# Nanobody designs against phosphoribosyl-AMP cyclohydrolase

The target is phosphoribosyl-AMP cyclohydrolase from Thiothrix: MTGVRLANYLAIHPAITEAEVLQAQQTWADGLVAIGKLAGDATAAKAAAQVLVRRLYNYGEGKVLFKPTKAAHDQFRETFEQALSYFVGGDHHEDHGFALHPWAAVRFENNSLFLDVDSAGAMGNYYFTDAKTGAETKVEFTFAYRRASDGRLVIFLHHSSLPYEAEH

The starting nanobody, numbered sequentially along its chain: QVKLEESGGGLVQAGRSLRLSCAASEHIENLDIVGWFRQAPGKERESVAVIIIFLDSISYADSVKGRFTISRDNAKKTLYLQMNSLKPEDTAVYYCAAFDLGRPPRFSWGQGTQVTVSS

Folding the sequences together gives this model.
Amino acid sequence: MTGVRLANYLAIHPAITEAEVLQAQQTWADGLVAIGKLAGDATAAKAAAQVLVRRLYNYGEGKVLFKPTKAAHDQFRETFEQALSYFVGGDHHEDHGFALHPWAAVRFENNSLFLDVDSAGAMGNYYFTDAKTGAETKVEFTFAYRRASDGRLVIFLHHSSLPYEAEH
Amino acid sequence: QVKLEESGGGLVQAGRSLRLSCAASEHIENLDIVGWFRQAPGKERESVAVIIIFLDSISYADSVKGRFTISRDNAKKTLYLQMNSLKPEDTAVYYCAAFDLGRPPRFSWGQGTQVTVSS
Repeated sequence: MTGVRLANYLAIHPAITEAEVLQAQQTWADGLVAIGKLAGDATAAKAAAQVLVRRLYNYGEGKVLFKPTKAAHDQFRETFEQALSYFVGGDHHEDHGFALHPWAAVRFENNSLFLDVDSAGAMGNYYFTDAKTGAETKVEFTFAYRRASDGRLVIFLHHSSLPYEAEH
Repeated sequence: QVKLEESGGGLVQAGRSLRLSCAASEHIENLDIVGWFRQAPGKERESVAVIIIFLDSISYADSVKGRFTISRDNAKKTLYLQMNSLKPEDTAVYYCAAFDLGRPPRFSWGQGTQVTVSS
């Protein structure tokens, strides 16, 4: 990208900041918790999950690489419908609705971020607090972000896994 | 929070119609979800009809599909529920609700309006 083309790009599409990545993580965390408060009302929970996935992920504008932790058989959730099913249940038998656990909180602990002109990455741990027991589960994440055509910061890569455990 | 105020409830004979209105303190088009919920005596509150604003997508509970119609007037900041062919099982307090996925997410509820359907 030439200097003139870069300047024109930044006039329309501001460079991604660390603060925006941290805010995107918090919006994801709070959104997941909010969906869980609608557990028991499938229509409302599904509507809230549609909002979360449509607003925060790049579905509809390009490819999203998504491997969520609890997807064992249909591991890769590359469509909007596949992601929605993971969060609130649907056509996949293995999907019990990850958001419908429900969780009381999700806390991010970034190990590293990188920022580029038109993309960003974050890798670290997030901790899910069970809403019923208060127990915390440590999970490893990788997120990559880009700007959607309307300027929103959106996820185009999300990998989530349990930490490796030797002996089991 | 969005302030929401319902009106139009009352006592009505089975088979008749009612129209509920909900006045919002904010422009509805700036919210993520708006809808109607109800709570019958001894039951949990349940969704009746919701609109996902930016998708212009409407979902209805199976029990009201074909009988109830949700609509909105953005200029008047008003959400409507047209309830036709009312049944005694539709008896409940009806709540207008809004959701916005912000920081923090906002759940907003009206005070509710009683609908009583007599047989």

All structures and effects here are computed predictions, and none has been measured in a lab.

## The CDR loops and the target's helices

What does F54Y do in CDR2 of the starting nanobody, the first reference?

It is predicted to be highly damaging. The binder's Phe54 lies against target Val51, Arg54 and Arg55, whereas tyrosine touches only the arginines. The pose shifts, taking binder Ile33 off target Ala47 and Ala48, and new framework contacts do not appear to compensate. The added hydroxyl may be hard to accommodate here.

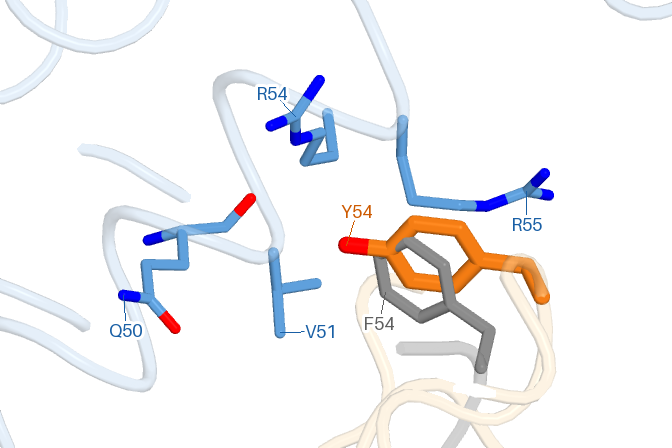
F54Y beside target Gln50, Val51, Arg54 and Arg55, with the old side chain gray, the new one orange and the target's residues blue. The close-ups each come from a single predicted structure, whose polar contacts are dashed; the discussion ignores those that don't recur across predictions.

How does the reference respond to D32N+I33V+L55F+F107A?

Predicted affinity falls steeply, and no reliable binding arrangement emerges. Asparagine lacks the charge that pairs binder Asp32 with target Arg55. The other changes shorten a side chain touching target Ala47, Ala48 and Val51, enlarge one beside target Arg54, and remove the ring against target Leu38. Any of them could contribute.

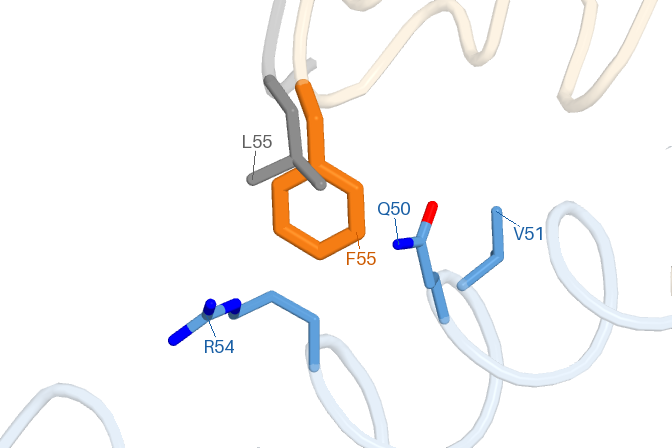
L55F with target Gln50, Val51 and Arg54.

What happens with F99D alone, in CDR3?

This change is computed to be very unfavorable, leaving the nanobody's placement uncertain. Binder Phe99 only grazes target Ala34, so direct contact explains little. The ring may support the loop, or a negative charge may be costly beside this nonpolar surface.

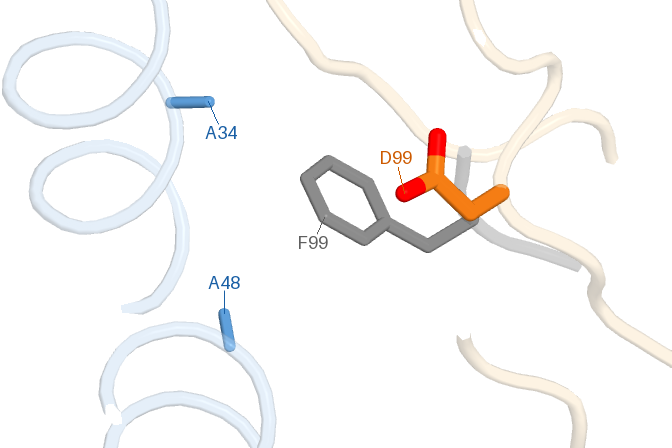
F99D laid onto the reference pose, with target Ala34 and Ala48.

How does I52T+F54Q+L101S+P105K fare?

The design is predicted to be severely harmful, and the model cannot settle on a complex. Polar side chains replace nonpolar ones throughout, including binder Leu101, which rests on target Val51, Leu52 and Arg55, and binder Pro105, which meets target Asp30 and Ala34. Lost hydrophobic packing is a plausible cause, though no single change can be blamed.

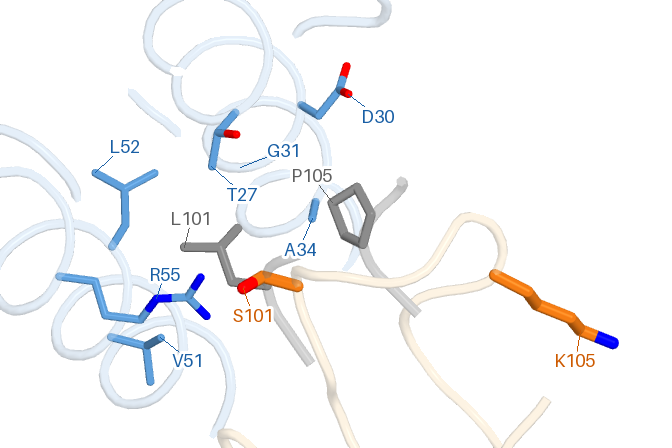
L101S and P105K laid onto the reference pose, with target residues including Asp30, Ala34, Val51 and Arg55.

## CDR2 and its neighbors around target Ala47

What comes of I52L, a swap between isomers?

Predicted affinity falls sharply. Leucine touches target Ala47 and Gln50 just as isoleucine does, and binder Arg103 even gains a hydrogen bond to target Gln23, so the contacts do not explain the loss. Isoleucine branches at the beta carbon, next to the backbone, and moving that branch outward may suit the binder's local structure poorly.

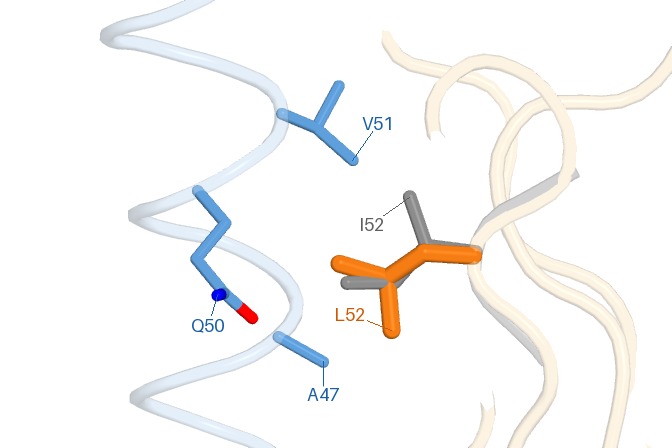
I52L with target Ala47, Gln50 and Val51.

What is the effect of I52V+F54D+F99L+L101T?

Together they are predicted to be strongly damaging. Binder Val52 keeps target Ala47 and Gln50, while binder Asp54 trades the ring's packing for a salt bridge to target Arg55. Binder Leu99 brushes target Ala48, and binder Thr101 holds target Val51 but loses Leu52 and Arg55. The new charge pair may not repay the lost nonpolar contact.

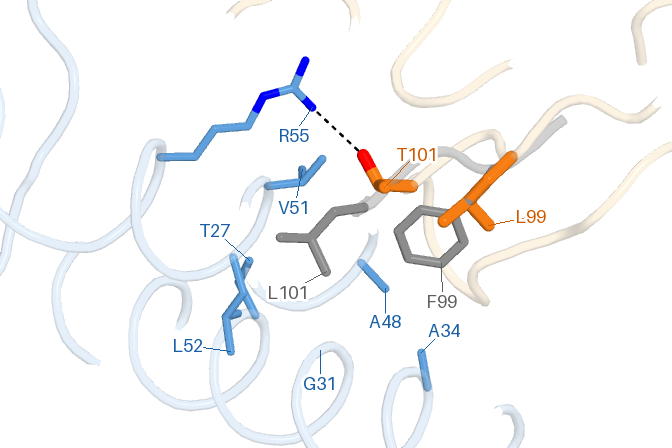
L101T and F99L with target residues including Ala34, Ala48, Val51, Leu52 and Arg55.

And I33V+I52V+L101D+F107L?

This combination is computed to be highly unfavorable, with no trustworthy pose. It trims the binder side chains around target Ala47, removes the ring beside target Leu38, and puts a carboxylate where binder Leu101 meets target Val51 and Leu52. Burying that charge could be expensive, but its effect is not isolated.

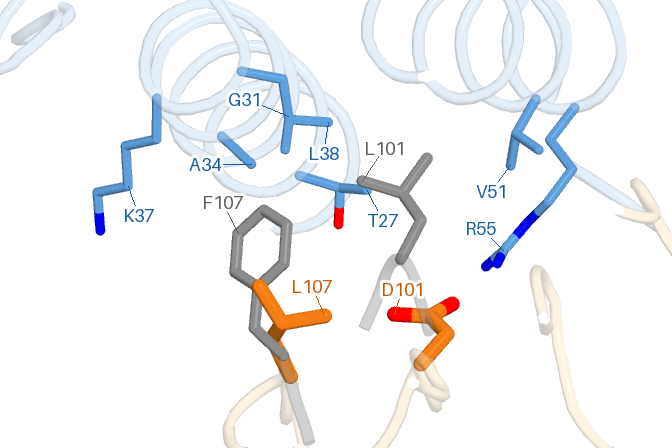
L101D and F107L laid onto the reference pose, with target residues including Leu38, Val51 and Arg55.

## CDR3 and the target surface from Gln23 to Leu38

Where does F54W+F99T+R103L+P105V lead?

Predicted affinity falls a long way. Binder Trp54 keeps target Val51 and Arg55 but loses Arg54. In CDR3, Thr99 has no lasting contact, Leu103 exchanges target Gln26 for Thr27, and Val105 merely skims target Asp30. The pose moves and binder Leu101 leaves target Val51, suggesting that the new shapes collectively fit less well.

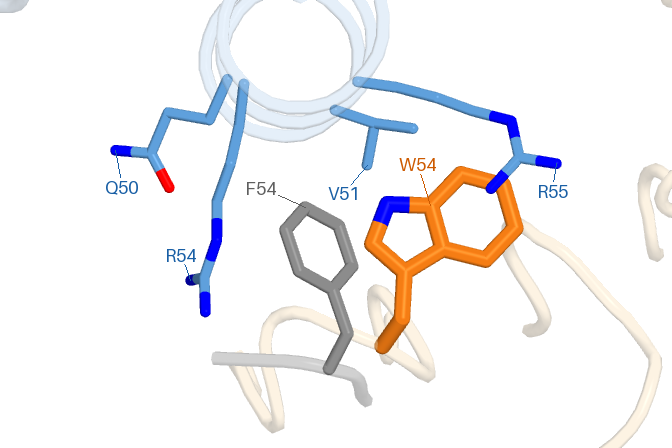
F54W with target Gln50, Val51, Arg54 and Arg55.

What does the model make of D32E+F99A+R103S+P105R?

The set is predicted to be very harmful, and the docking becomes unreliable. Glutamate keeps the charge facing target Arg55 but lengthens its reach, while serine shortens the side chain lying along target Gln23 and Gln26. Binder Arg105 could in principle pair with target Asp30, but no dependable structure supports that.

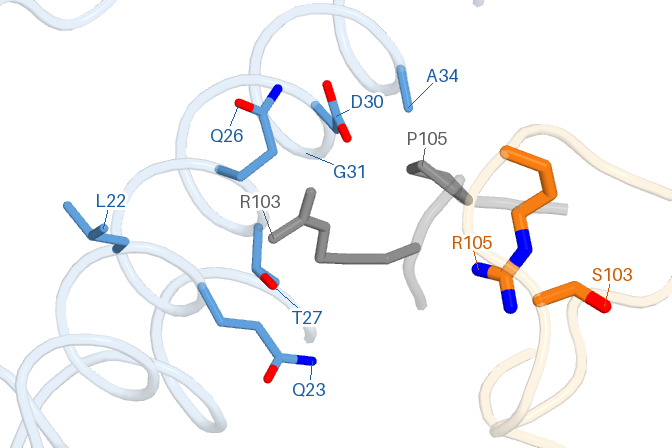
P105R and R103S laid onto the reference pose, with target residues including Gln23, Gln26, Asp30 and Ala34.

What follows from V50M+F99R+R103A+F107I?

These changes are predicted to be heavily damaging, again without a credible complex. Binder Val50 sits at the edge of target Thr43 and Ala47, where methionine might crowd. The design also brings a charge near target Ala34 and alters the contacts with target Gln23, Gln26 and Leu38, so the cause remains open.

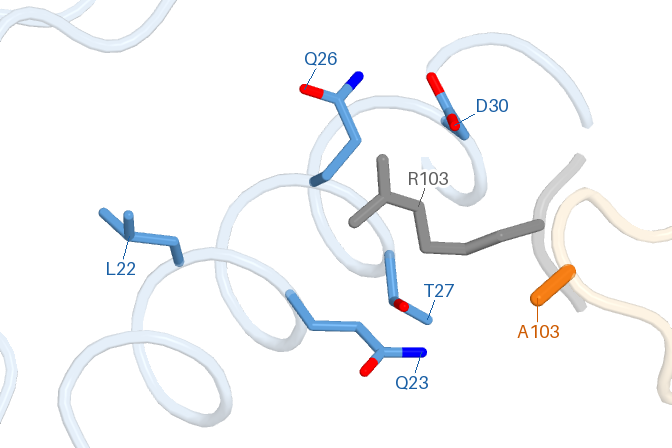
R103A laid onto the reference pose, with target Leu22, Gln23, Gln26, Thr27 and Asp30.

How does S59T+P104Q+P105I+F107S turn out?

It is computed to be strongly unfavorable, and the binding mode is unresolved. Binder Ser59 and Pro104 have only marginal contact, with target Thr43 and Asp30 respectively. Replacing both prolines may reshape CDR3, and serine offers target Leu38 little of the nonpolar surface that phenylalanine provides.

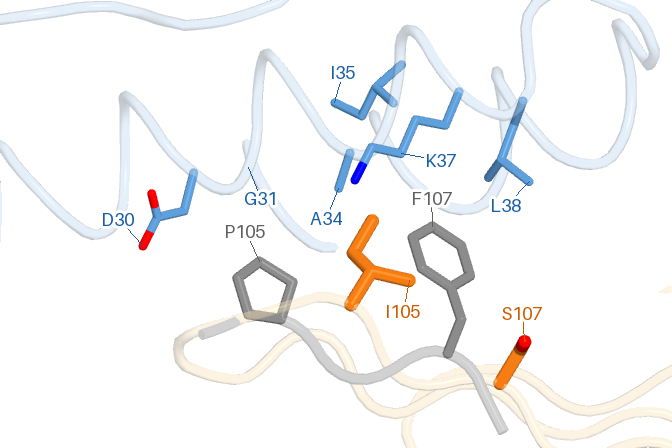
P105I and F107S with target residues including Asp30, Ala34 and Leu38.

## The loops around target Val51 and Ala34

What does I33S+L55D+F99N+F107Y do?

Predicted affinity falls greatly. Binder Asp55 forms a salt bridge with target Arg54, binder Tyr107 reaches target Ala34 as well as Leu38, and binder Asn99 lightly touches target Ala48. However, binder Ser33 loses target Ala47 and Ala48 and only grazes Val51. Weaker packing in this central patch may outweigh the gains.

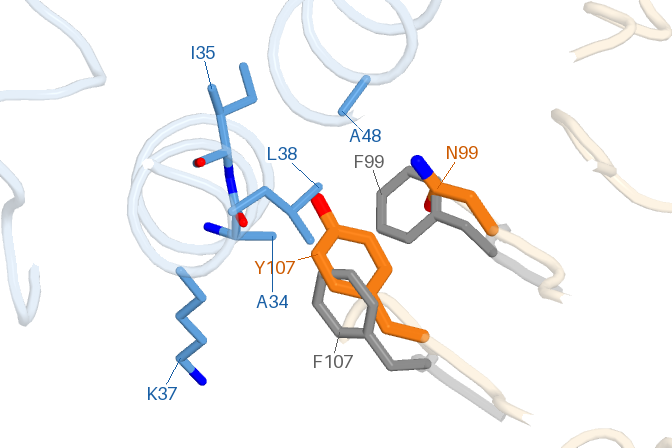
F107Y and F99N with target Ala34, Ile35, Lys37, Leu38 and Ala48.

What about I33V by itself, in CDR1?

The change is predicted to be very damaging. Isoleucine spans target Ala47, Ala48 and Val51, but valine reaches only Ala47. Binder Phe54 also loses target Arg55, and binder Leu55 loses target Arg54. A single methyl group thus seems to help seat both loops. The starting nanobody is still the reference.

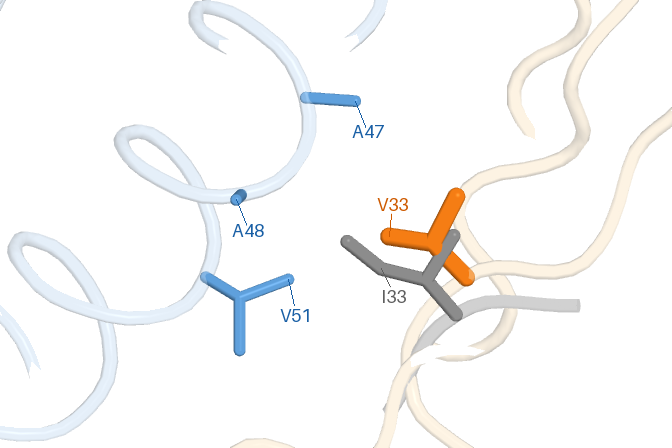
I33V with target Ala47, Ala48 and Val51.

What happens when I52V is the only change?

It is predicted to be advantageous, and this design becomes the reference. Valine keeps target Ala47 and gives up Gln50, while binder Phe54 leaves target Val51 and binder Arg103 leaves target Gln23. These losses do not explain the gain. Unlike leucine, valine retains the beta branch, and its smaller size may ease the fit. The earlier combinations containing I52V probably suffer from their other changes.

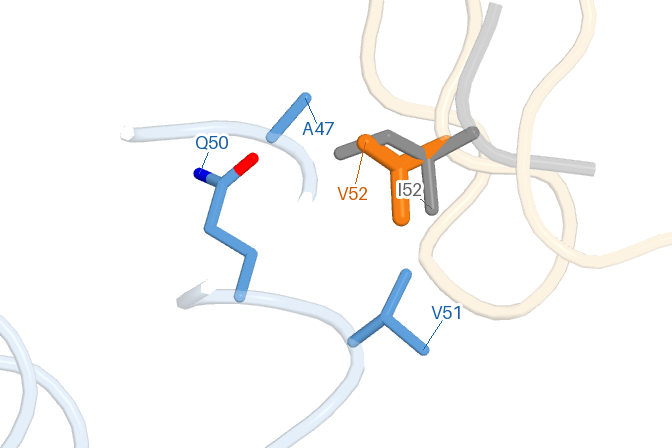
I52V with target Ala47, Gln50 and Val51.

With Val52 in place, what does F54I+F99Y+P104G+P105A do?

Predicted affinity rises, and all of these changes are kept. Binder Ile54 retains target Arg54 but releases Arg55, which gains a salt bridge with binder Asp100. In CDR3, Tyr99 keeps a ring against target Ala34, Gly104 brushes target Asp30, and Ala105 holds Asp30 while leaving Ala34. A more flexible loop might let Asp100 reach its partner, but no change can take the credit alone.

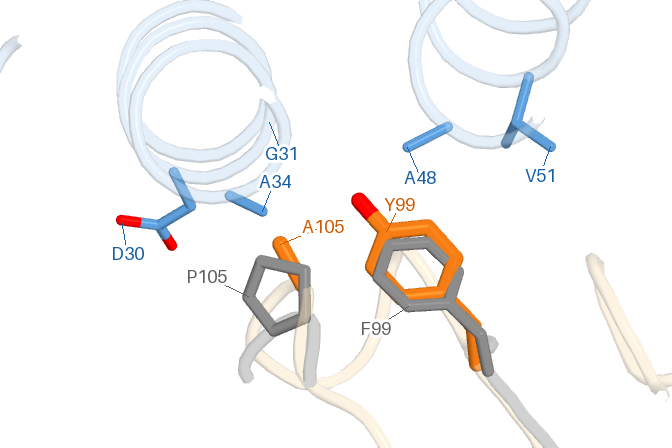
P105A and F99Y with target Asp30, Gly31, Ala34, Ala48 and Val51.

## The whole interface

The best design carries I52V+F54I+F99Y+P104G+P105A. It has a confidently modelled interface and is predicted to bind far better than the start.

Its sequence is: QVKLEESGGGLVQAGRSLRLSCAASEHIENLDIVGWFRQAPGKERESVAVIVIILDSISYADSVKGRFTISRDNAKKTLYLQMNSLKPEDTAVYYCAAYDLGRGARFSWGQGTQVTVSS

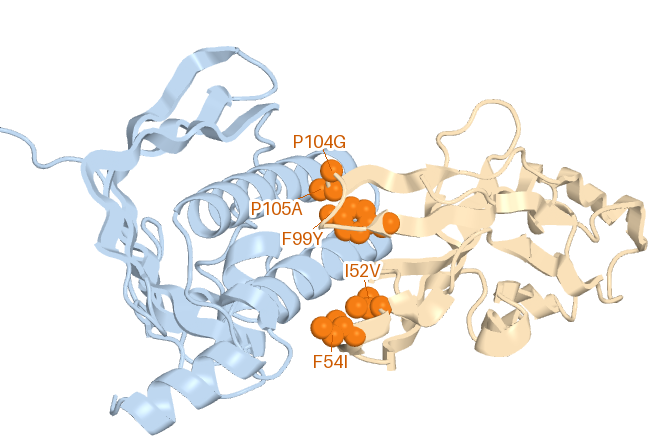
The final complex, with the target pale blue, the binder pale orange and side chains that differ from the start as orange spheres.

What does this target want from a binder?

The predictions favor closely fitted nonpolar side chains against its helices. Single changes support isoleucine at binder position 33, covering target Ala47, Ala48 and Val51, and the small, beta-branched valine at 52. At 99, beside target Ala34, the favored designs keep an aromatic ring. Binder Leu101 against target Val51 and binder Phe107 against target Leu38 also carry the interface, though neither is tested alone.

In the best model, binder Ile54 and Leu55 lie along target Arg54, while binder Asp32 and Asp100 pair with target Arg55. In the framework, Phe37 meets target Ala44 and Ser47 hydrogen-bonds to target Asp41. Small residues at binder positions 104 and 105 are favored as part of a combination.

The predictions argue against valine at binder position 33, leucine at 52, tyrosine at 54 and aspartate at 99. They also disfavor designs that trade several nonpolar contacts for polar ones, even when a new salt bridge forms.